Mutations in a minibinder directed at a C2H2 zinc finger

The target is a C2H2-type zinc finger from Strongyloidea, possibly one domain of a larger protein.

Target sequence: MDDSFHPRYFRTHTNERPYQCTHCDKKFTDSSTLTKHLRTHTGQKPYGCEVCFMRFTQSGNLHRHMKTHKNL

Starting minibinder sequence: SLIRKMRRYLRLNRRYDELANELDENPDLSPAERARIERELAEMEREVLDIIRQDPSVGLLNQRYYRIIVAAQGPGGEYSYDGAERFAERLQ

Here is the predicted structure of the unmutated complex.
């Protein structure tokens, strides 16, 4: 097994989390996840439901939530 | 009371968003842990919908507060659940 030829495998296999939040102790494997996480500290909730008006830090959370409204 | 329902709605929204973020942020979750979180999210969805059905003004107050934040700070403005709660308290 040669981890040097498979950077994605090497990173996940070693379980490294080089991206640390400056506001809490959480660490992440990639920068995009850290960026989304930082919204939990800044108060930014840019995604809102047009039915019940809940607000979310990530678009995926809104999409999951909106599935429940399709059956109403 | 309206403020009691508003507090519960906001607590559910905060918890939902935090727990759903865990699904995205933690690659080490086992299938069992992931399933437990998804069941908890579904329960919170049902509880929010019950609150909104009983008193739709709860969601509308949250939207009204967000619009105030957007008017003052733009669409990326600092919305907080505590701020929304205090806004609702002033109307009671």
């Amino acid at each position: 097994m040669d981890d040097s030829f498979h950077p994605r495998y090497f990173r996940t296999h070693t379980n490294e989390r080089p991206y640390q939040c400056t506001h809490c102790d959480k660490k992440f494997t990639d920068s995009s996840t850290l960026t989304k996480h930082l919204r939990t500290h800044t108060g930014q909730k840019p995604y809102g439901c047009e039915v019940c008006f809940m607000r979310f830090t990530q678009s995926g959370n809104l999409h999951r939530h909106m599935k429940t409204h399709k059956n109403l | 009371s309206l403020i009691r329902k508003m507090r519960r709605y906001l607590r559910l929204n905060r918890r939902y968003d935090e727990l759903a973020n865990e699904l995205d942020e933690n690659p080490d979750l086992s299938p069992a842990e992931r399933a437990r979180i998804e069941r908890e999210l579904a329960e919170m969805e049902r509880e929010v919908l019950d609150i909104i059905r009983q008193d739709p003004s709860v969601g509308l107050l949250n939207q009204r507060y967000y619009r105030i934040i957007v008017a003052a700070q733009g669409p990326g403005g600092e919305y907080s659940y505590d701020g929304a709660e205090r806004f609702a308290e002033r109307l009671q």

All structures and outcomes described here are model predictions, and none is an experimental result.

The first design examines Ala20 to Gly in the binder's first helix, where the alanine rests against target Asn61. Predicted binding is essentially unaffected, and the starting design remains the running best. Glycine only grazes target Asn61 and Arg64, but binder Asp17 gains a backbone hydrogen bond to Asn61, which may offset the lost methyl group.

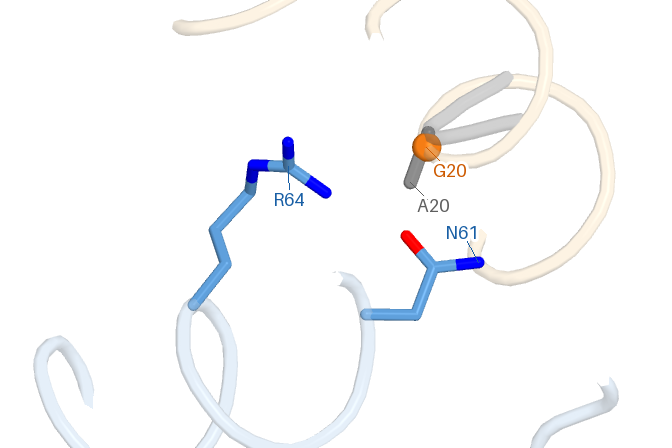
Ala20 to Gly beside target Asn61 and Arg64, with the old side chain in gray, the new in orange and target residues in blue. Throughout, dashed lines are the polar contacts of just the one model drawn; some don't hold up in repeat predictions, and the text doesn't count them.

The next design combines Tyr9 to Phe with Asp24 to Asn in the same helix. The tyrosine hydrogen bonds to the target backbone at Cys52, Phe53 and Met54 and lies against Met54, while the aspartate is hardly engaged. With these mutations, the binder is predicted to bind about equally well, and neither is kept. Phe9 retains the Met54 contact, and Asn24 hydrogen bonds to target Gln58 and Asn61. Either the tyrosine hydroxyl matters little or the asparagine compensates for its loss.

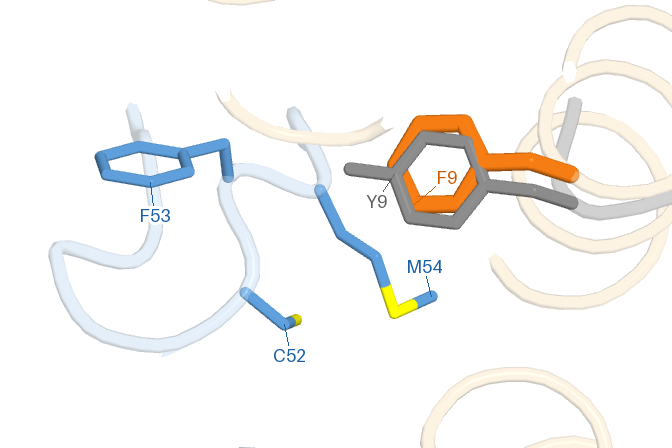
Tyr9 to Phe, with target Cys52, Phe53 and Met54.

In the binder's second helix, Glu45 touches and hydrogen bonds to target His65 and Thr68. Once Glu45 to Ser is made, the modelled interaction is strengthened, and this design becomes the running best. Serine keeps the His65 hydrogen bond and still touches Thr68, while binder Ile52 now meets target Cys52. A short, neutral side chain may let the helix settle closer without having to bury a charge.

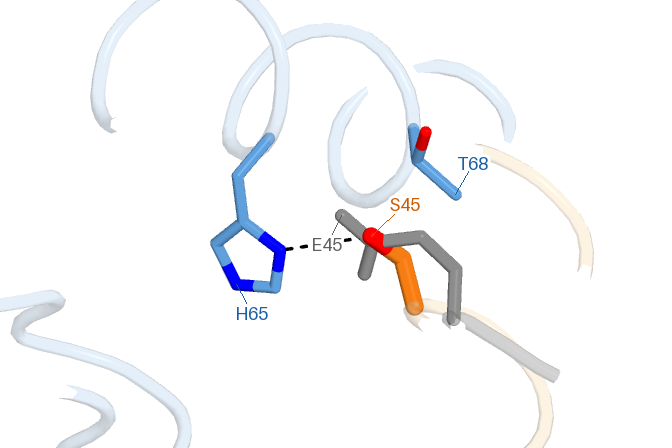
Glu45 to Ser, with target His65 and Thr68.

Tyr9 to Trp is paired with Asp24 to His. Tyr9 holds the target backbone around Phe53, and Asp24 here forms a salt bridge with target Lys36. This variant is thought to leave the binder less able to bind, and it is dropped. Trp9 lies on target Phe53 and Met54 without the backbone hydrogen bonds. His24 gives up the salt bridge, touching target Gln58 and Gly60 and hydrogen bonding to Asn61. Either larger side chain could be the poorer fit.

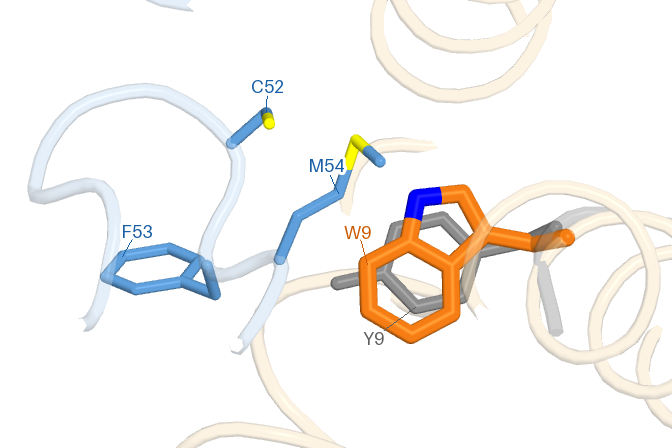
Tyr9 to Trp, with target Cys52, Phe53 and Met54.

Asp24 to Asn next accompanies Glu78 to Pro. The aspartate pairs with target Lys36, and the glutamate, in a binder loop, only brushes target Thr42 and Gly43. The binder is expected to grip about as tightly as the running best, which stands. Pro78 is just as peripheral, and Asn24 trades the salt bridge for hydrogen bonds to target Gln58 and Asn61, apparently an even exchange.

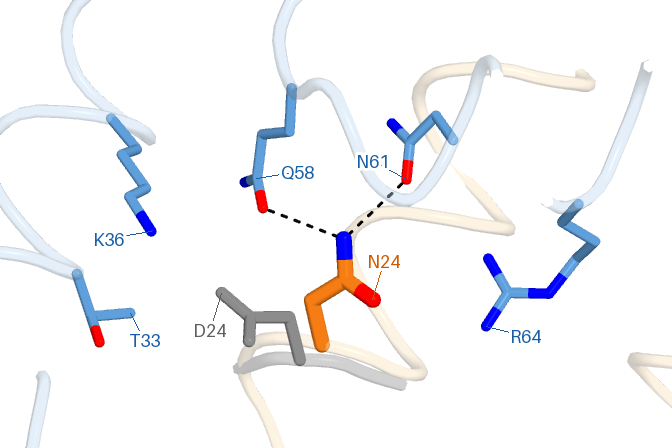
Asp24 to Asn, with target Thr33, Lys36, Gln58, Asn61 and Arg64.

Gln63 to Ala is examined in the binder's third helix, where the glutamine leans on target Phe53. Computed binding is largely unaffected, and the mutation is not retained. Alanine still reaches Phe53, suggesting that the part of the side chain nearest the backbone is enough for this contact.

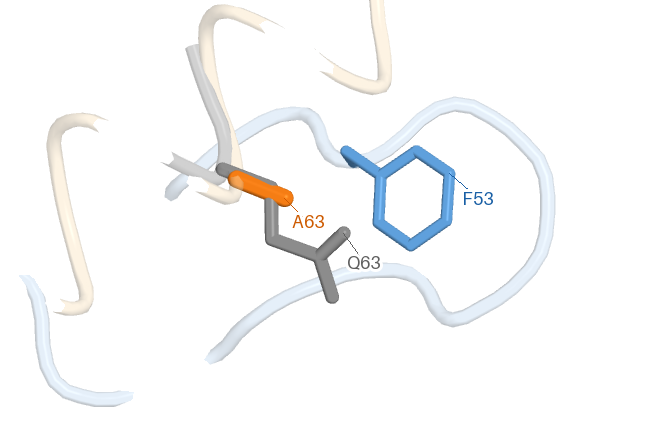
Gln63 to Ala, with target Phe53.

Another design joins Asn13 to Asp with Ala20 to Gly. Asn13 touches target Met54 and hydrogen bonds to the backbone of Arg55, while Ala20 sits against target Asn61. If both mutations are made, the binder is predicted to bind better, and the pair enters the running best. Asp13 keeps the asparagine's contacts, and Gly20 leaves room by Asn61. Binder Tyr16 now reaches that residue, and binder Asp17 gains a backbone hydrogen bond to it and a salt bridge with target Lys45. Added negative charge may suit this basic region, although Asp13 is never tested alone and could depend on the glycine.

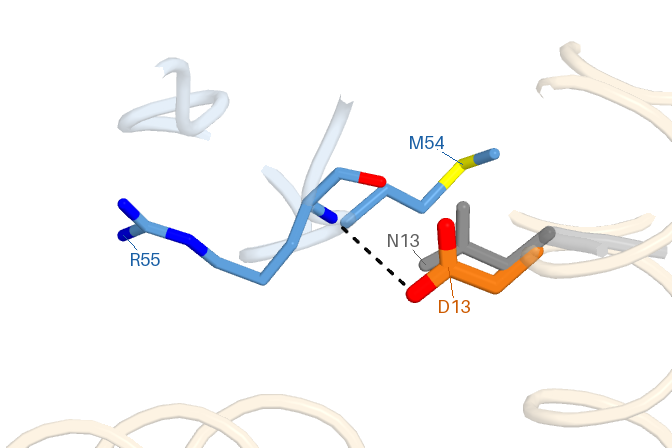
Asn13 to Asp, with target Met54 and Arg55.

Binder Asn26, in a loop, hydrogen bonds to target Arg17, and binder Ile52, in the second helix, touches target Cys52. Once Asn26 to Asp and Ile52 to Val are made, the predicted interaction is preserved at about the same strength, and the running best is unchanged. Asp26 forms a salt bridge with Arg17, and Val52 still meets Cys52. A charge pair at the edge of the interface may add little, since water competes for both partners.

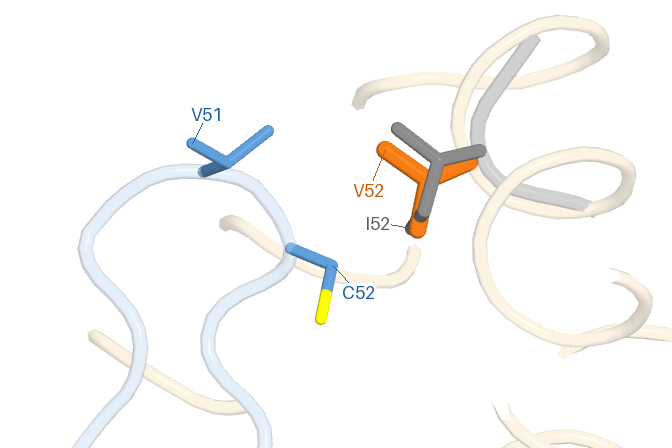
Ile52 to Val, with target Val51 and Cys52.

Tyr9 to Gln and Tyr66 to His replace a pair of aromatic residues. Tyr9 binds the target strand at Phe53 and Met54, while Tyr66, in the third helix, lies along target Arg55 and hydrogen bonds to it. The variant is thought to be far less able to bind and is discarded. Gln9 scarcely reaches the strand, His66 touches Arg55 without the hydrogen bond, and binder Asp13 loses its bond to the Arg55 backbone. Since Phe9 was tolerated, a six-membered ring may matter at position 9, but His66 could equally be responsible.

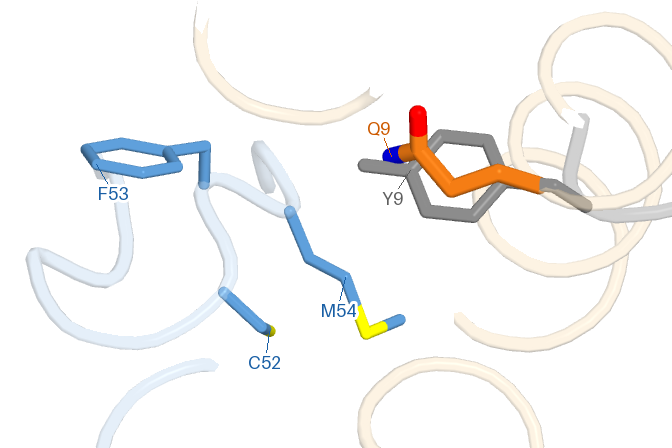
Tyr9 to Gln, with target Cys52, Phe53 and Met54.

Asn21 to Gln and Leu23 to Ala both fall in the first helix. Asn21 hydrogen bonds to target Thr57 and Asn61 and touches Gln58, and Leu23 rests on target Arg64. The mutated binder is expected to grip more loosely than the running best, so neither mutation is kept. Gln21 retains Thr57 but leaves Asn61, reaching toward target Thr40 and the Lys36 backbone, while Ala23 makes no lasting contact. The longer amide may overshoot its site, and the lost leucine may add to the cost.

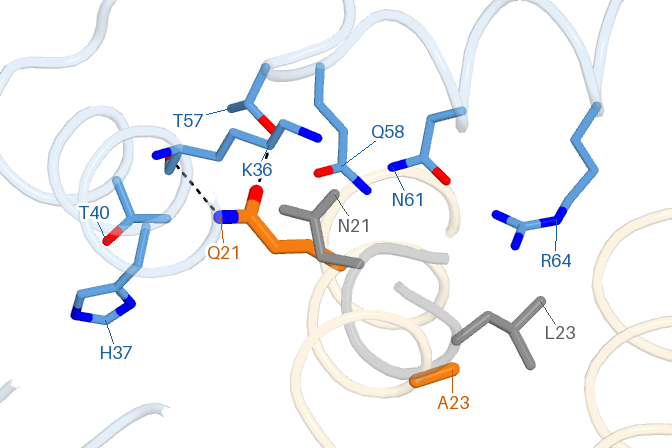
Asn21 to Gln and Leu23 to Ala, with target Lys36, Thr40, Thr57, Asn61 and Arg64.

Here Glu25 to Gln is examined with Leu49 to Phe. Glu25 touches target Phe28 and Thr33 and hydrogen bonds to Gln58, while Leu49, in the second helix, meets target His69 and Leu72. Predicted binding is diminished, and the running best stays. Both replacements keep their packing partners, but Gln25 loses the hydrogen bond. Removing an acid near target Lys26 may be unfavorable, or the phenylalanine may be too bulky.

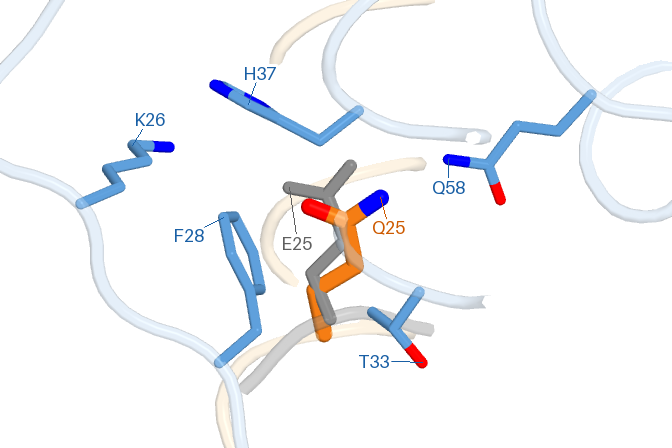
Glu25 to Gln, with target Lys26, Phe28, Thr33 and Gln58.

Asp17 to Val comes with Gly59 to Met. Asp17, in the first helix, pairs with target Lys45, touches Phe56 and hydrogen bonds to Thr57 and Asn61, whereas Gly59, in the third, just skirts target Cys52 and Phe53. With both mutations, the binder is predicted to bind far worse, and they are set aside. No reliable arrangement of the complex emerges, so new contacts cannot be described. Valine cannot reproduce the carboxylate's polar bonds, a plausible cause, though methionine might also crowd the interface.

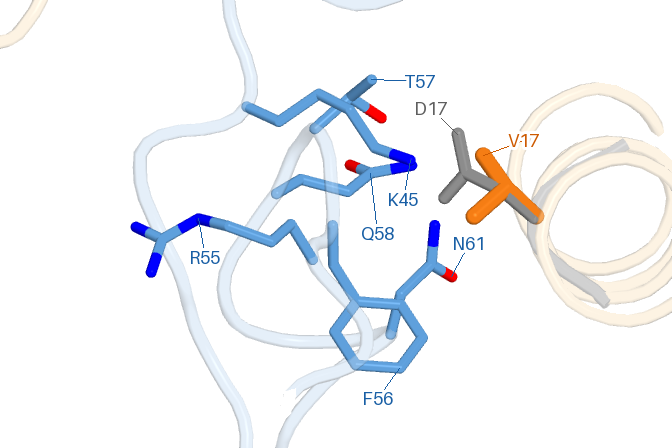
Asp17 to Val, with target Lys45, Phe56, Thr57 and Asn61.

Asp17 to Thr is combined with Glu25 to Arg, replacing the acid that links target Lys45, Thr57 and Asn61 and the acid that lies on target Phe28 and Thr33. The modelled interaction is severely undermined, and the design is not adopted. Thr17 keeps only a hydrogen bond to Lys45, and Arg25 finds no stable partner. A hydroxyl seems a poor substitute for the carboxylate, and the arginine may be repelled by the basic target surface.

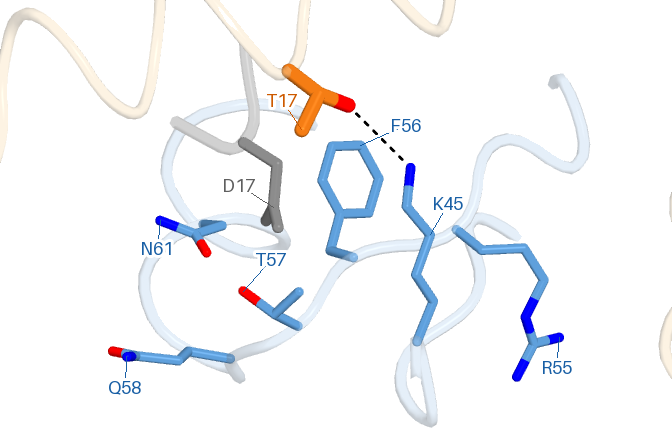
Asp17 to Thr, with target Lys45, Phe56, Thr57 and Asn61.

Asn21 to Arg, made alone, replaces the amide that hydrogen bonds to target Thr57 and Asn61. This variant is thought to be much less able to bind and is not carried forward. Arg21 loses those bonds and lies against target Thr40, bringing its positive charge close to Lys45. Binder Asp17 also ceases to pack against target Phe56 and Thr57. Both length and charge probably work against arginine here, in keeping with the earlier result for glutamine.

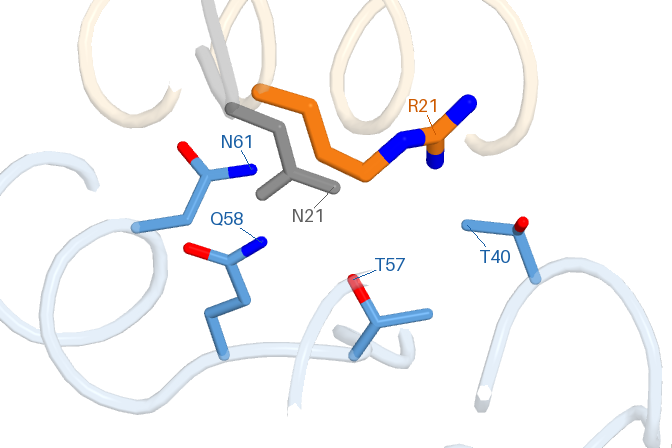
Asn21 to Arg, with target Thr40, Thr57, Gln58 and Asn61.

Gly20 to Ser is paired with Val48 to Phe. Gly20 sits just clear of target Asn61 and Arg64, and Val48, in the second helix, nestles against target Cys52 and Met54. The binder is then expected to grip far more loosely, and the running best is retained. Ser20 hydrogen bonds to Asn61 and Arg64, but binder Tyr16 and Asp17 each lose a contact with Asn61, and Phe48 touches only Met54. Added bulk at either position may push the helices out of place, outweighing the new bonds.

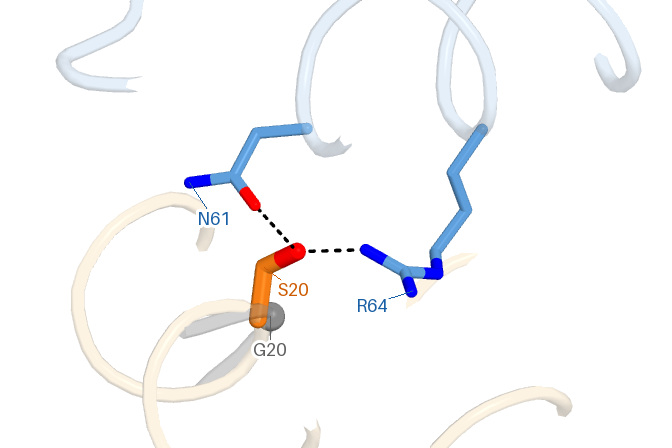
Gly20 to Ser, with target Asn61 and Arg64.

Here Asp24 to Asn is examined with Leu91 to Ala. Asp24 now forms a salt bridge with target Arg64, while Leu91, in the fourth helix, has no persistent target contact. Predicted binding is enhanced, and both mutations join the running best. Asn24 hydrogen bonds to target Gln58, Asn61 and Arg64, binder Asn21 regains a bond to Gln58, and Ala91 stays off the interface. Earlier designs with Asn24 showed no gain, so it may benefit from the intervening Asp13 and Gly20, although an indirect effect of Ala91 cannot be excluded.

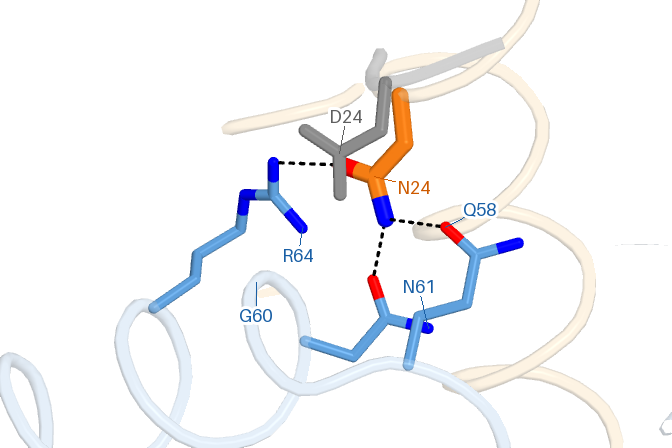
Asp24 to Asn, with target Gln58, Gly60, Asn61 and Arg64.

Asp17 to Met is made with Gly76 to Leu. Asp17 ties together target Lys45, Thr57 and Asn61, and Gly76, in a loop, makes a backbone hydrogen bond to target Gln44. With these mutations, the binder is predicted to bind much worse, and neither is kept. Leu76 preserves its bond and adds side-chain contact with Gln44, but Met17 hardly reaches Lys45 or Thr57. Loss of the aspartate is the likeliest cause, as every design lacking it fares very poorly, though each carries a second mutation.

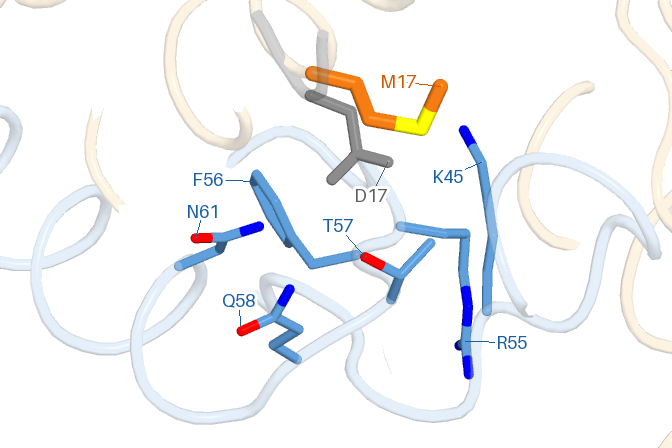
Asp17 to Met, with target Lys45, Phe56, Thr57 and Asn61.

The best design overall carries Asn13 to Asp, Ala20 to Gly, Asp24 to Asn, Glu45 to Ser and Leu91 to Ala. Its interface is modelled with confidence, and it is predicted to bind far better than the starting design.

Final sequence: SLIRKMRRYLRLDRRYDELGNELNENPDLSPAERARIERELAEMSREVLDIIRQDPSVGLLNQRYYRIIVAAQGPGGEYSYDGAERFAERAQ

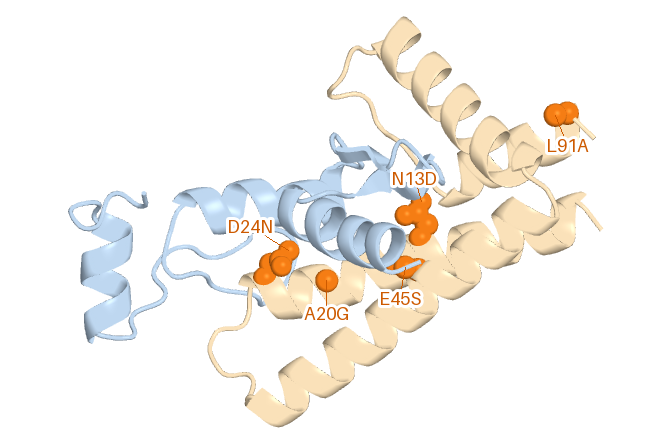
The whole final complex, with the target in pale blue, the binder in pale orange and side chains that differ from the start as orange spheres.

The predictions favor a binder whose first helix presents short polar side chains to target Lys45, Thr57, Gln58 and Asn61. Binder Asp17 and Asn21 appear central, supported by Asp13, Asn24 and an acid at position 25, with glycine or alanine leaving space at position 20. Along the target strand from Phe53 to Phe56, the favored designs keep tyrosines at binder positions 9, 16 and 66, with phenylalanine apparently tolerated at 9. In the second helix, serine is preferred to glutamate at position 45, facing target His65 and Thr68, and the modestly sized Val48 and Leu49 supply nonpolar contact. Binder positions 26, 52, 63 and 78 seem more permissive. The predictions argue against replacing Asp17, lengthening Asn21, bringing positive charge near the target's lysines, or adding bulk where the binder already fits closely.